Nanobody design against aspartate 1-decarboxylase

Target, aspartate 1-decarboxylase: MRLKILRAKLHQATVTHAALNYHGSLTIDPELMAAVGLHPYEAVTVGNAATGLRGETYVIPGVPGQGQIELNGAMARLGTVGDRLIIMAFADLEPQELPGFKPRVVILDQHNRILEVIDSPPIERAWVDQTPLVDSLGLPSH

Starting nanobody binder (numbered sequentially, not by an antibody scheme): QVQLQESGGGLVQAGGSLRLSCAASGNTSGIYLMGWYRQAPGKEREFVAAITTGGDTFYADSVKGRFTISRDNAKNTVYLQMNSLKPEDTAVYYCASKLYRYWGQGTQVTVSS

Computed backbone of the complex, before any changes:
């Protein structure tokens, strides 16, 4: 039995371009891909925070350093320039692979620069090591 | 808070070689990619090459096969080996990091015919 576990997330990615007449994919700046460990052609789930629409596609690397988040082909129907996306990749893990596993998560600003790198606890500590009430009650991220 | 320092530019004959260096200092945590752009007089700045901390490399089509980017993780330094240089490679070469939030001062590369 394999479990689908969050492996990588880009939170609040801002759409920089949408082109219906292009190969169907999601273009991501290679620096952002490296930050969360995404690979070319990896399948991702994309949610649009503005509309609630969701889609699945694969990623391709853009030109490094331009902060590209581009909706290509049919993905262009998912949102428009300026929309904020949640981009997630999942790993299929056997239960014995769970110990020590943790997702790589970054929060982006409106220009797709890394605002925060989330220090996620490994799975076995995620049951007890969460103290979200202090941070979720409005304390500034450091 | 990141400072980038280029070196290694200069004048070279067509067909020659140069090696550029870019050293990063300051708060280098969170650098996942470093890269090179260039700007020739009267032209827009264009991408040349980049490398991730994991060693993945990216090249513009115009330099692929002639330029090689590499990195030394211990020194937070990237290198651009430029071989088979052409007059069209003449430009100011800039090092950049963190989605081009941080730029070096630039180093001039001039290729004479």
């Amino acid at each position: 039995m394999r479990l689908k576990i969050l492996r990588a997330k880009l939170h609040q990615a801002t759409v920089t371009h949408a082109a219906l007449n292009y190969h169907g994919s999601l273009t991501i700046d290679p620096e952002l891909m490296a930050a969360v460990g995404l690979h070319p052609y990896e399948a991702v789930t994309v949610g649009n925070a503005a509309t609630g629409l969701r889609g699945e596609t694969y990623v391709i690397p853009g030109v490094p350093g331009q902060g590209q988040i581009e909706l290509n082909g049919a993905m262009a129907r998912l949102g428009t320039v300026g929309d904020r996306l949640i981009i997630m990749a999942f790993a299929d893990l056997e239960p014995q692979e769970l110990p020590g596993f943790k997702p790589r998560v970054v929060i982006l600003d409106q220009h797709n620069r890394i605002l925060e790198v989330i220090d996620s606890p490994p799975i076995e500590r995620a049951w007890v090591d969460q103290t979200p009430l202090v941070d979720s009650l409005g304390l500034p991220s450091h | 808070q990141v400072q980038l320092q280029e070196s290694g530019g200069g004048l070279v004959q067509a067909g020659g070689s140069l090696r550029l260096s870019c050293a990063a200092s300051g708060n280098t945590s969170g650098i996942y990619l470093m890269g090179w752009y260039r700007q020739a007089p009267g032209k827009e700045r264009e991408f040349v090459a980049a490398i991730t901390t994991g060693g993945d490399t990216f090249y513009a089509d115009s330099v692929k096969g002639r330029f090689t980017i590499s990195r030394d993780n211990a020194k937070n330094t990237v290198y651009l080996q430029m071989n088979s240089l052409k007059p069209e490679d003449t430009a100011v070469y800039y090092c950049a990091s963190k989605l081009y939030r941080y730029w070096g001062q630039g180093t001039q590369v001039t290729v004479s015919s």

All structures and binding outcomes described here were computed, not measured.

Mutant 1. Predicted binding after Y100D, in the binder's CDR3, was worse than that of the starting design. The tyrosine had rested against target G65, and with aspartate the binder could not be placed reliably. A negative charge may have been unwelcome near a patch that includes the target's acidic D29 and E31. Y100 was kept.

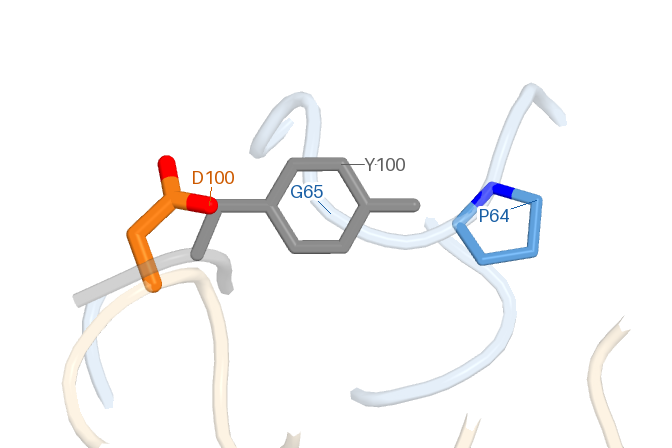
Y100D beside target P64 and G65, with the old side chain in gray, the new one in orange and target residues in blue. Each close-up shows one of several predicted models, with close polar atoms joined by dashes; the text follows the consensus of the predictions, so the two can differ.

Mutant 2. With Y100T, the modelled complex seemed far more tightly bound. Threonine kept the contact with target G65. Elsewhere, binder R101 no longer sat close to the like-charged target R113, and binder L99 lost contact with target L32. A compact, uncharged side chain may have let CDR3 settle with less repulsion. This became the best design so far.

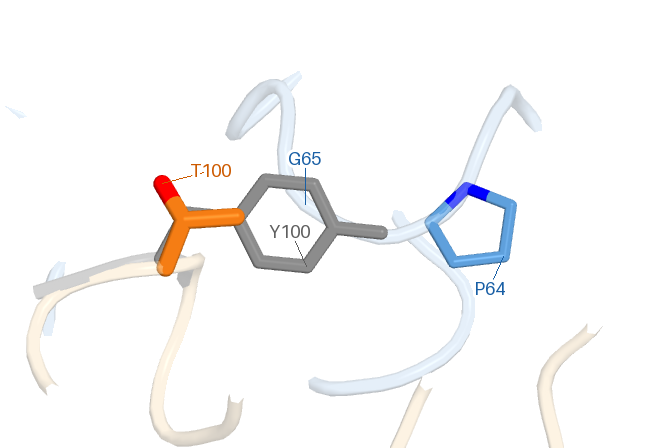
Y100T beside target P64 and G65.

Mutant 3. As far as predicted binding went, F58Y in CDR2 was beneficial. Both rings lay against target P30, P61 and P64, a natural pairing because prolines stack well on aromatic side chains. The added hydroxyl made no new contact that would explain the gain. Y58 was carried forward.

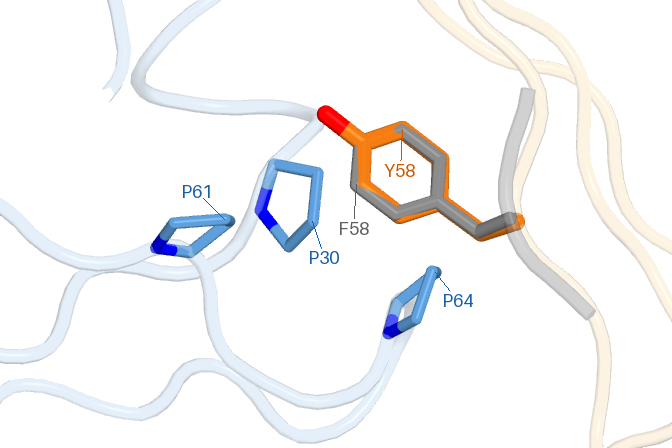
F58Y with target P30, P61 and P64.

Mutant 4. The computed verdict on Y32K, in CDR1, was greatly reduced binding. The tyrosine had covered target A34, A35 and I114, whereas lysine reached only A35. Replacing a broad ring with a flexible, charged chain probably left this hydrophobic surface poorly covered in this design. Y32 stayed.

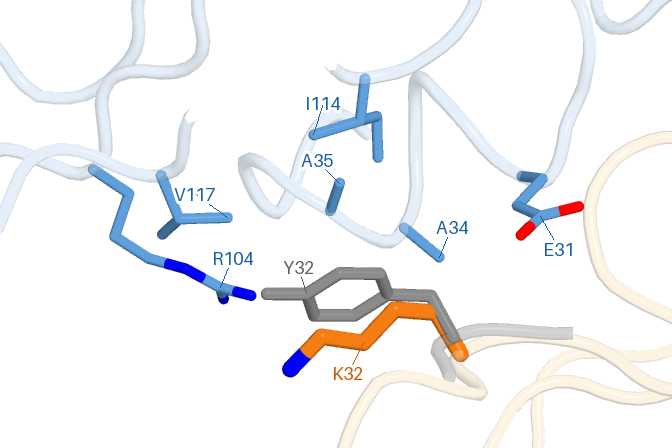
Y32K with target A34, A35, R104 and I114.

Mutant 5. The combination of Y32F, L33R and L99I was a heavy loser for predicted binding, and no dependable complex emerged. Binder Y32 had touched target A34, A35 and I114, and binder L33 had touched target P30, E31 and P64. Binder L99 had nestled among target residues including D29, E31, G65, G67 and R113. A bulky charge at 33 or an altered branching pattern at 99 could have disturbed the fit, but no single mutation could be blamed. All three were dropped.

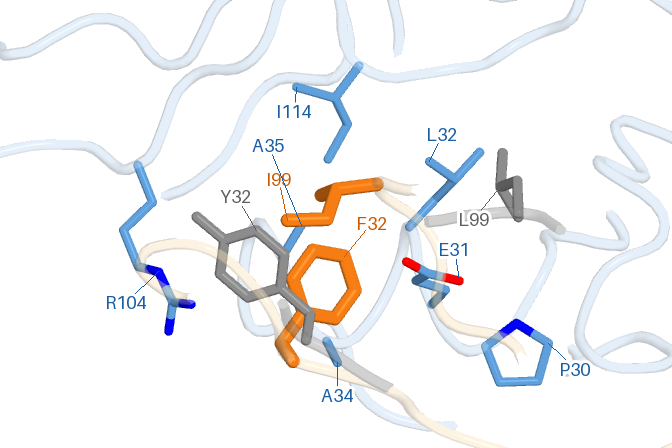
L99I and Y32F laid onto the earlier design's pose, near target E31, L32, A34, A35 and I114.

Mutant 6. Following L99D, the binder was expected to bind much less tightly. Leucine had filled the space between target D29, E31, G65, G67 and R113 while its backbone hydrogen-bonded to E31. The aspartate mutant had no trustworthy bound arrangement. It probably both removed hydrophobic bulk and pushed a negative charge toward two acidic residues. L99 was retained.

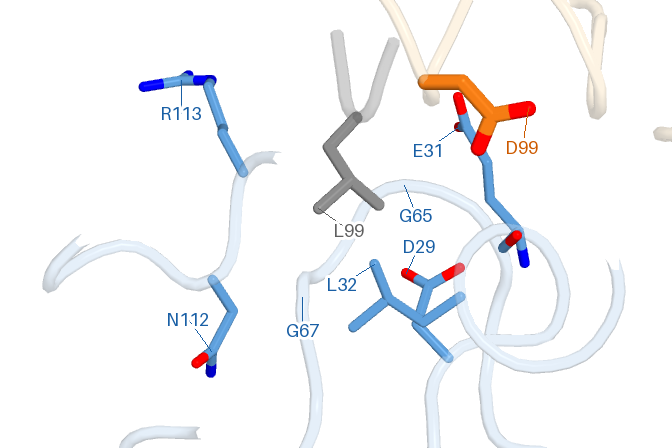
L99D laid onto the earlier design's pose, among target D29, E31, L32, G65, G67 and R113.

Mutant 7. Predicted binding after T53R, in CDR2, was far worse than that of the best design so far. Neither threonine nor arginine touched the target consistently, so direct contacts did not explain the result. Binder Y32 did lose target I114, and binder T100 lost target G65, which suggested an indirect shift of the loops. The mutation was discarded.

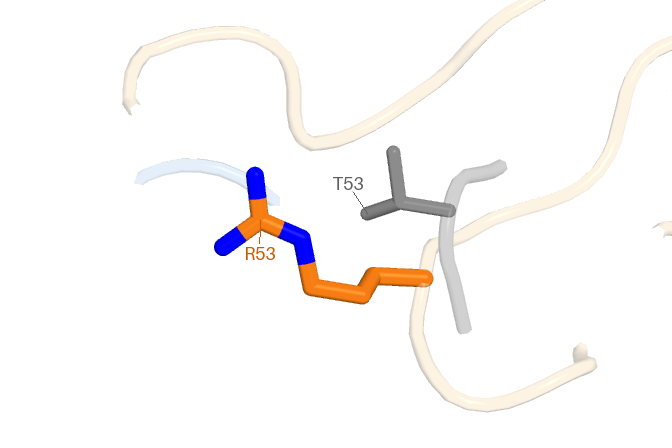
T53R, with no target residue close enough to be drawn.

Mutant 8. With L33Y, T52A and K98R together, the modelled complex seemed far more loosely bound, and the binder's position became uncertain. Beforehand, binder L33 had met target P30, E31 and P64, binder T52 had touched target A34, and the backbone of binder K98 had hydrogen-bonded to target E31. A tyrosine may have been too large for the leucine's place, but the three effects could not be separated. None was kept.

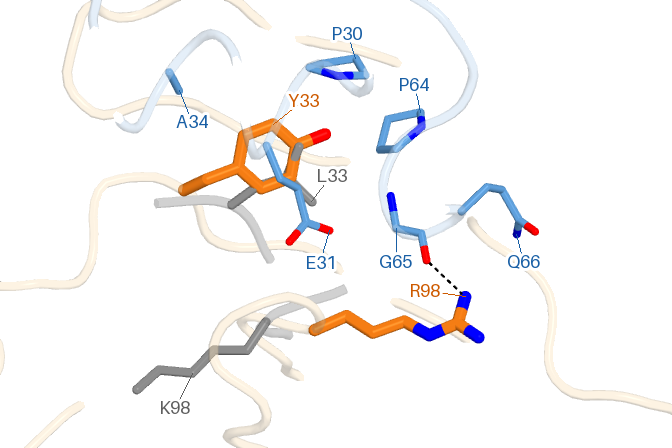
L33Y and K98R near target P30, E31, P64 and G65.

Mutant 9. For predicted binding, T100L was beneficial. Threonine had touched target G65, while leucine lay against target I114, a good match between two aliphatic side chains. The neighbors rearranged as well: binder K98 now contacted target G65 and hydrogen-bonded to its backbone, and binder Y32 exchanged target I114 for R104. The gain plausibly came from this new seating of CDR3. The mutant became the best design so far.

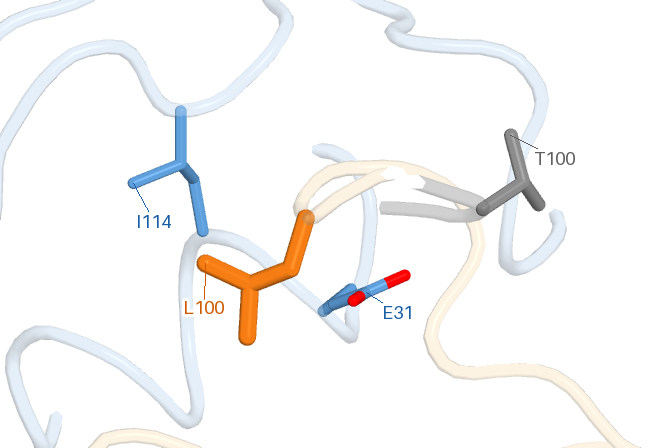
T100L near target E31 and I114, with the old binder laid onto the new pose.

Mutant 10. The computed verdict on L33I, A50G and K98N was sharply reduced binding. Isoleucine at 33 kept target P30 and E31 and also reached P64, but glycine at 50 gave up the alanine's contact with that proline. Asparagine at 98 preserved the hydrogen bonds to target E31 and G65 without the lysine's snug fit against G65. Binder Y37 gained a hydrogen bond to target E31, and binder T52 lost target A34. The extra hydrogen bond apparently did not make up for lost nonpolar contact, although no mutation was isolated. The set was rejected.

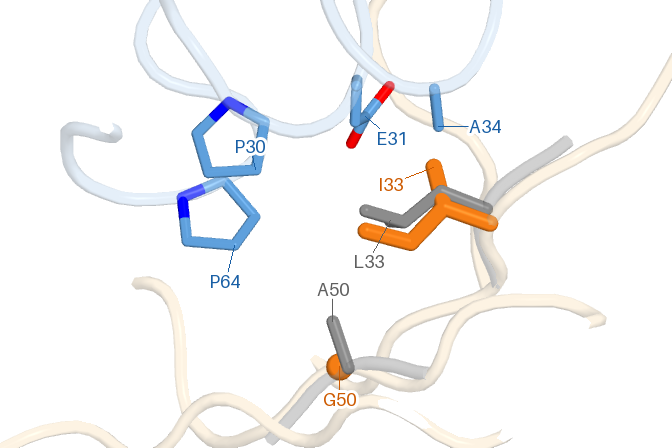
L33I and A50G near target P30, E31, A34 and P64.

Mutant 11. Together, Y32W, L33A and Y58M were a major loser for predicted binding, leaving no credible docked structure. The original residues had covered much of the site: binder Y32 on target A34, A35 and R104, binder L33 on target P30 and E31, and binder Y58 on target P30, P61 and P64. A larger ring, a shortened side chain and a lost ring could each have contributed. The best design so far was unchanged.

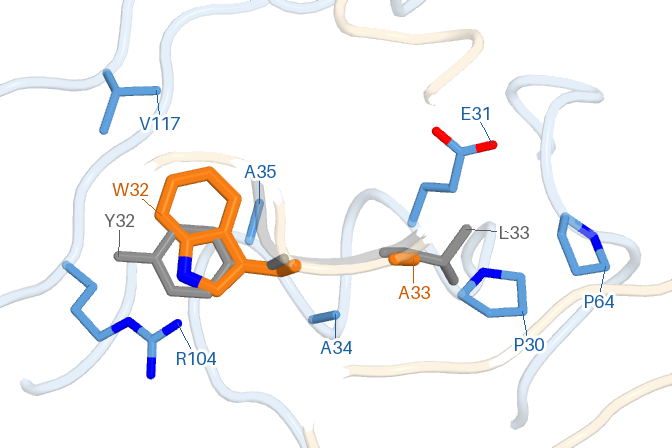
Y32W and L33A near target P30, E31, A34, A35 and R104.

Mutant 12. Following Y32K, now in the design carrying L100, the binder was expected to bind about as tightly as the best design so far. Lysine kept target A34 and A35, but put its charge near target R104, which the tyrosine had touched. Binder T52 lost target A34, and binder Y58 lost target P61. The contrast with mutant 4 suggested that the ring mattered less once binder L100 had taken over target I114. The mutation was not adopted here.

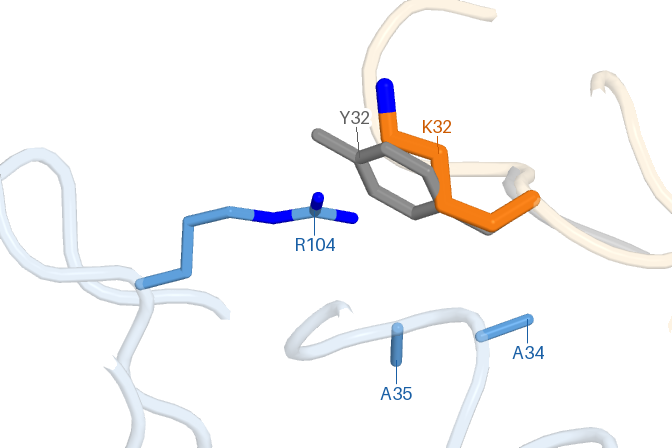
Y32K with target A34, A35 and R104.

Mutant 13. Predicted binding after T52Y, in CDR2, was far worse than that of the best design so far. Threonine had made a modest contact with target A34, and with tyrosine the binder found no convincing position. There was probably too little room for a ring against the target's helix. T52 stayed.

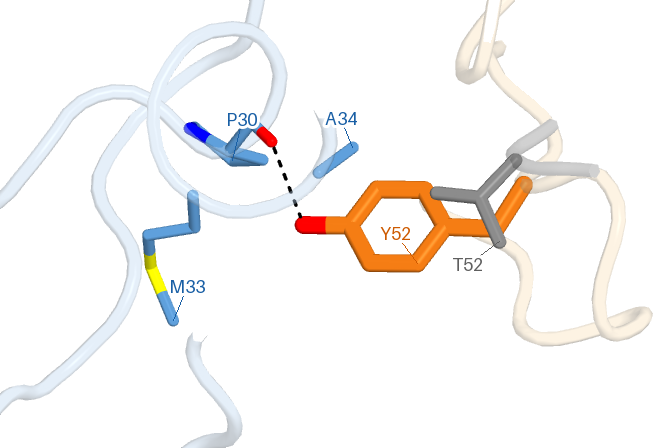
T52Y near target P30, M33 and A34.

Mutant 14. With G30R, Y32K and R101G, the modelled complex seemed more tightly bound. In CDR1, the new arginine reached target V117, where glycine had made no lasting contact, and the lysine again lay on target A34 and A35, close to R104. In CDR3, glycine gave up the old arginine's contact with target R113 and its hydrogen bond to the backbone of target I114. Framework Y37 gained target G65, while binder T52 slipped away from target A34. Since Y32K alone had been neutral, the new V117 contact or the removal of a positive charge beside R113 might have helped, but this mutant could not distinguish them. All three mutations were carried forward.

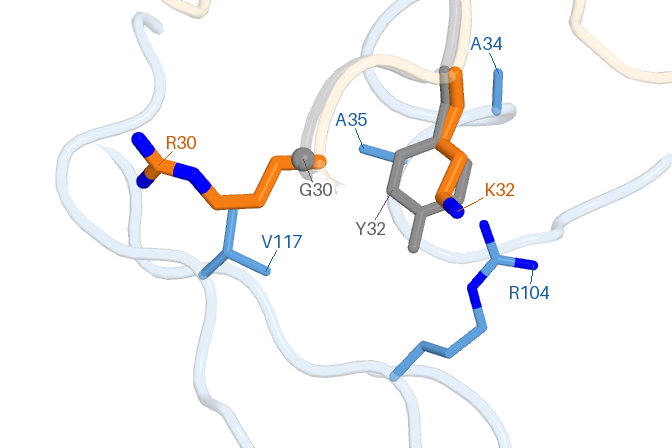
Y32K and G30R with target A34, A35, R104 and V117.

Mutant 15. As far as predicted binding went, T52F was strongly detrimental. Threonine had only grazed target A34, whereas phenylalanine pressed against both A34 and P30. At the same time, binder K32 lost target A35. As with tyrosine, the ring probably crowded the helix, so added contact did not mean a better fit. T52 was again retained.

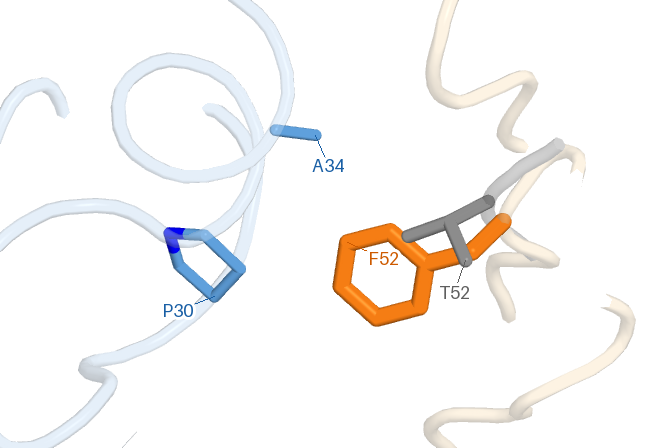
T52F with target P30 and A34.

Mutant 16. The computed verdict on Y58L was essentially unchanged binding. Tyrosine had touched target P30 and P64, and leucine kept only P30. Binder Y37 gained a hydrogen bond to the backbone of target G65, which may have offset the loss. An aromatic ring thus seemed dispensable at 58 in this design, but with no gain, Y58 stayed.

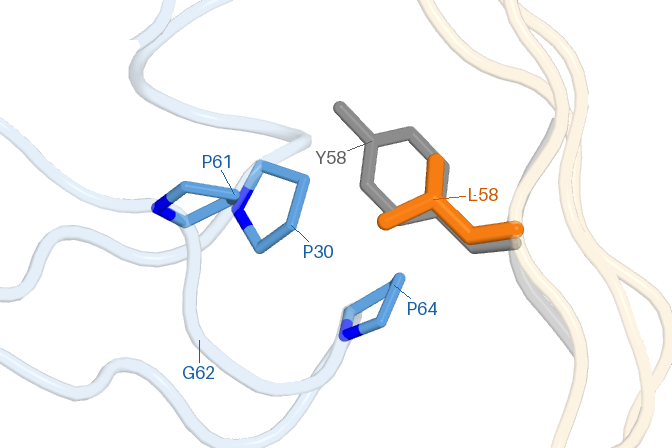
Y58L near target P30, P61 and P64.

Mutant 17. The reversion R30G was about neutral for predicted binding. It removed the contact with target V117, and binder Y37 also lost target G65, so neither contact appeared essential. This pointed to R101G, perhaps together with Y32K, as the likelier source of the gain in mutant 14, although R101G was never tested alone. R30 remained in the best design so far.

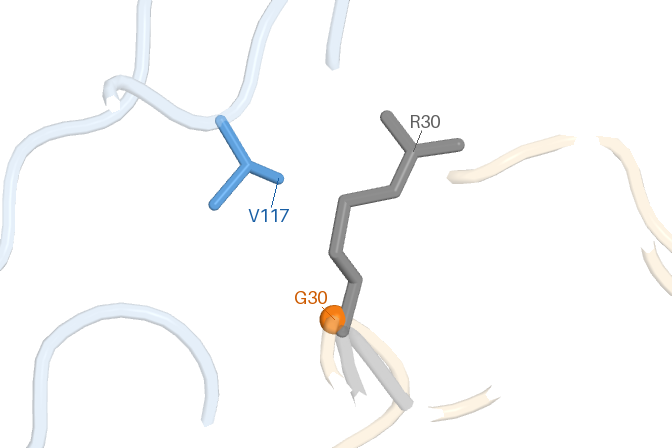
R30G beside target V117.

Mutant 18. Following L99S, the binder was expected to bind much less tightly. Serine kept the backbone hydrogen bonds to target E31 and I114, still touched both residues, and added a hydrogen bond to E31. However, it lost the leucine's contacts with target D29, L32, G65, G67 and R113. Together with L99D, this suggested that the pocket needed filling with a hydrophobic side chain more than it needed another polar interaction. L99 was kept.

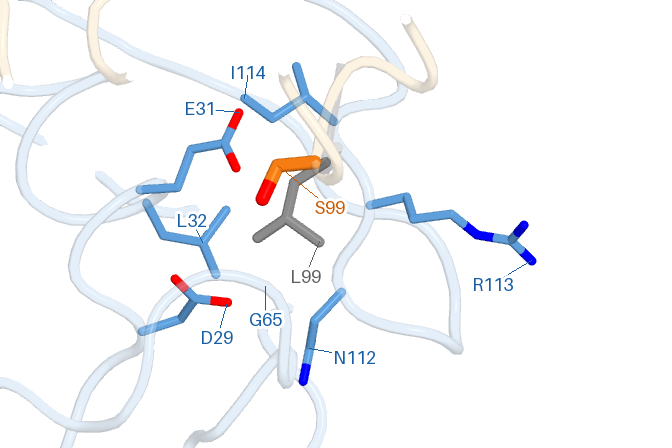
L99S among target D29, E31, L32, G65, R113 and I114.

The best design overall was mutant 14, which differed from the start by G30R, Y32K, F58Y, Y100L and R101G. Its predicted binding was far better than that of the starting design, and its interface was modelled with confidence.

Final sequence: QVQLQESGGGLVQAGGSLRLSCAASGNTSRIKLMGWYRQAPGKEREFVAAITTGGDTYYADSVKGRFTISRDNAKNTVYLQMNSLKPEDTAVYYCASKLLGYWGQGTQVTVSS

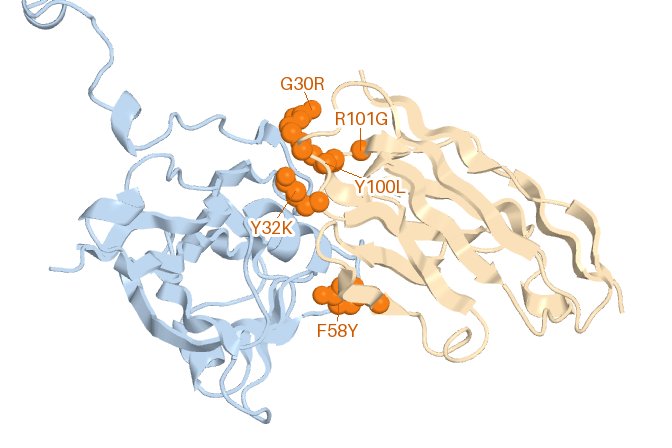
The whole final complex, with the target in pale blue, the binder in pale orange and the side chains that differ from the start as orange spheres.

Above all, the predictions favored leucine at binder position 99, filling the pocket formed by target D29, E31, L32, G65, G67, R113 and I114. Hydrogen bonds surrounded this anchor, from binder S97, K98 and L99 to target E31, from K98 to the backbone of target G65, and from L99 to the backbone of target I114. Position 100 did best with an uncharged, non-aromatic side chain, especially leucine against target I114. The preferred design also lacked the arginine at 101 beside target R113, though the evidence for that choice was indirect.

Around the target's P30 and P64, the predictions favored a largely nonpolar face made of binder L33, F47, A50 and Y58, with Y37 hydrogen-bonding to the P64 backbone. Tyrosine at 58 beat phenylalanine, and leucine later did about as well as tyrosine. Every mutant that altered L33 fared much worse, but always with other mutations present. Position 32 covered target A34 and A35 and tolerated lysine only in designs carrying L100, while arginine at 30 was optional. The changes to avoid, by these predictions, were small polar or acidic residues at 99, aspartate at 100, aromatic rings at 52 and arginine at 53.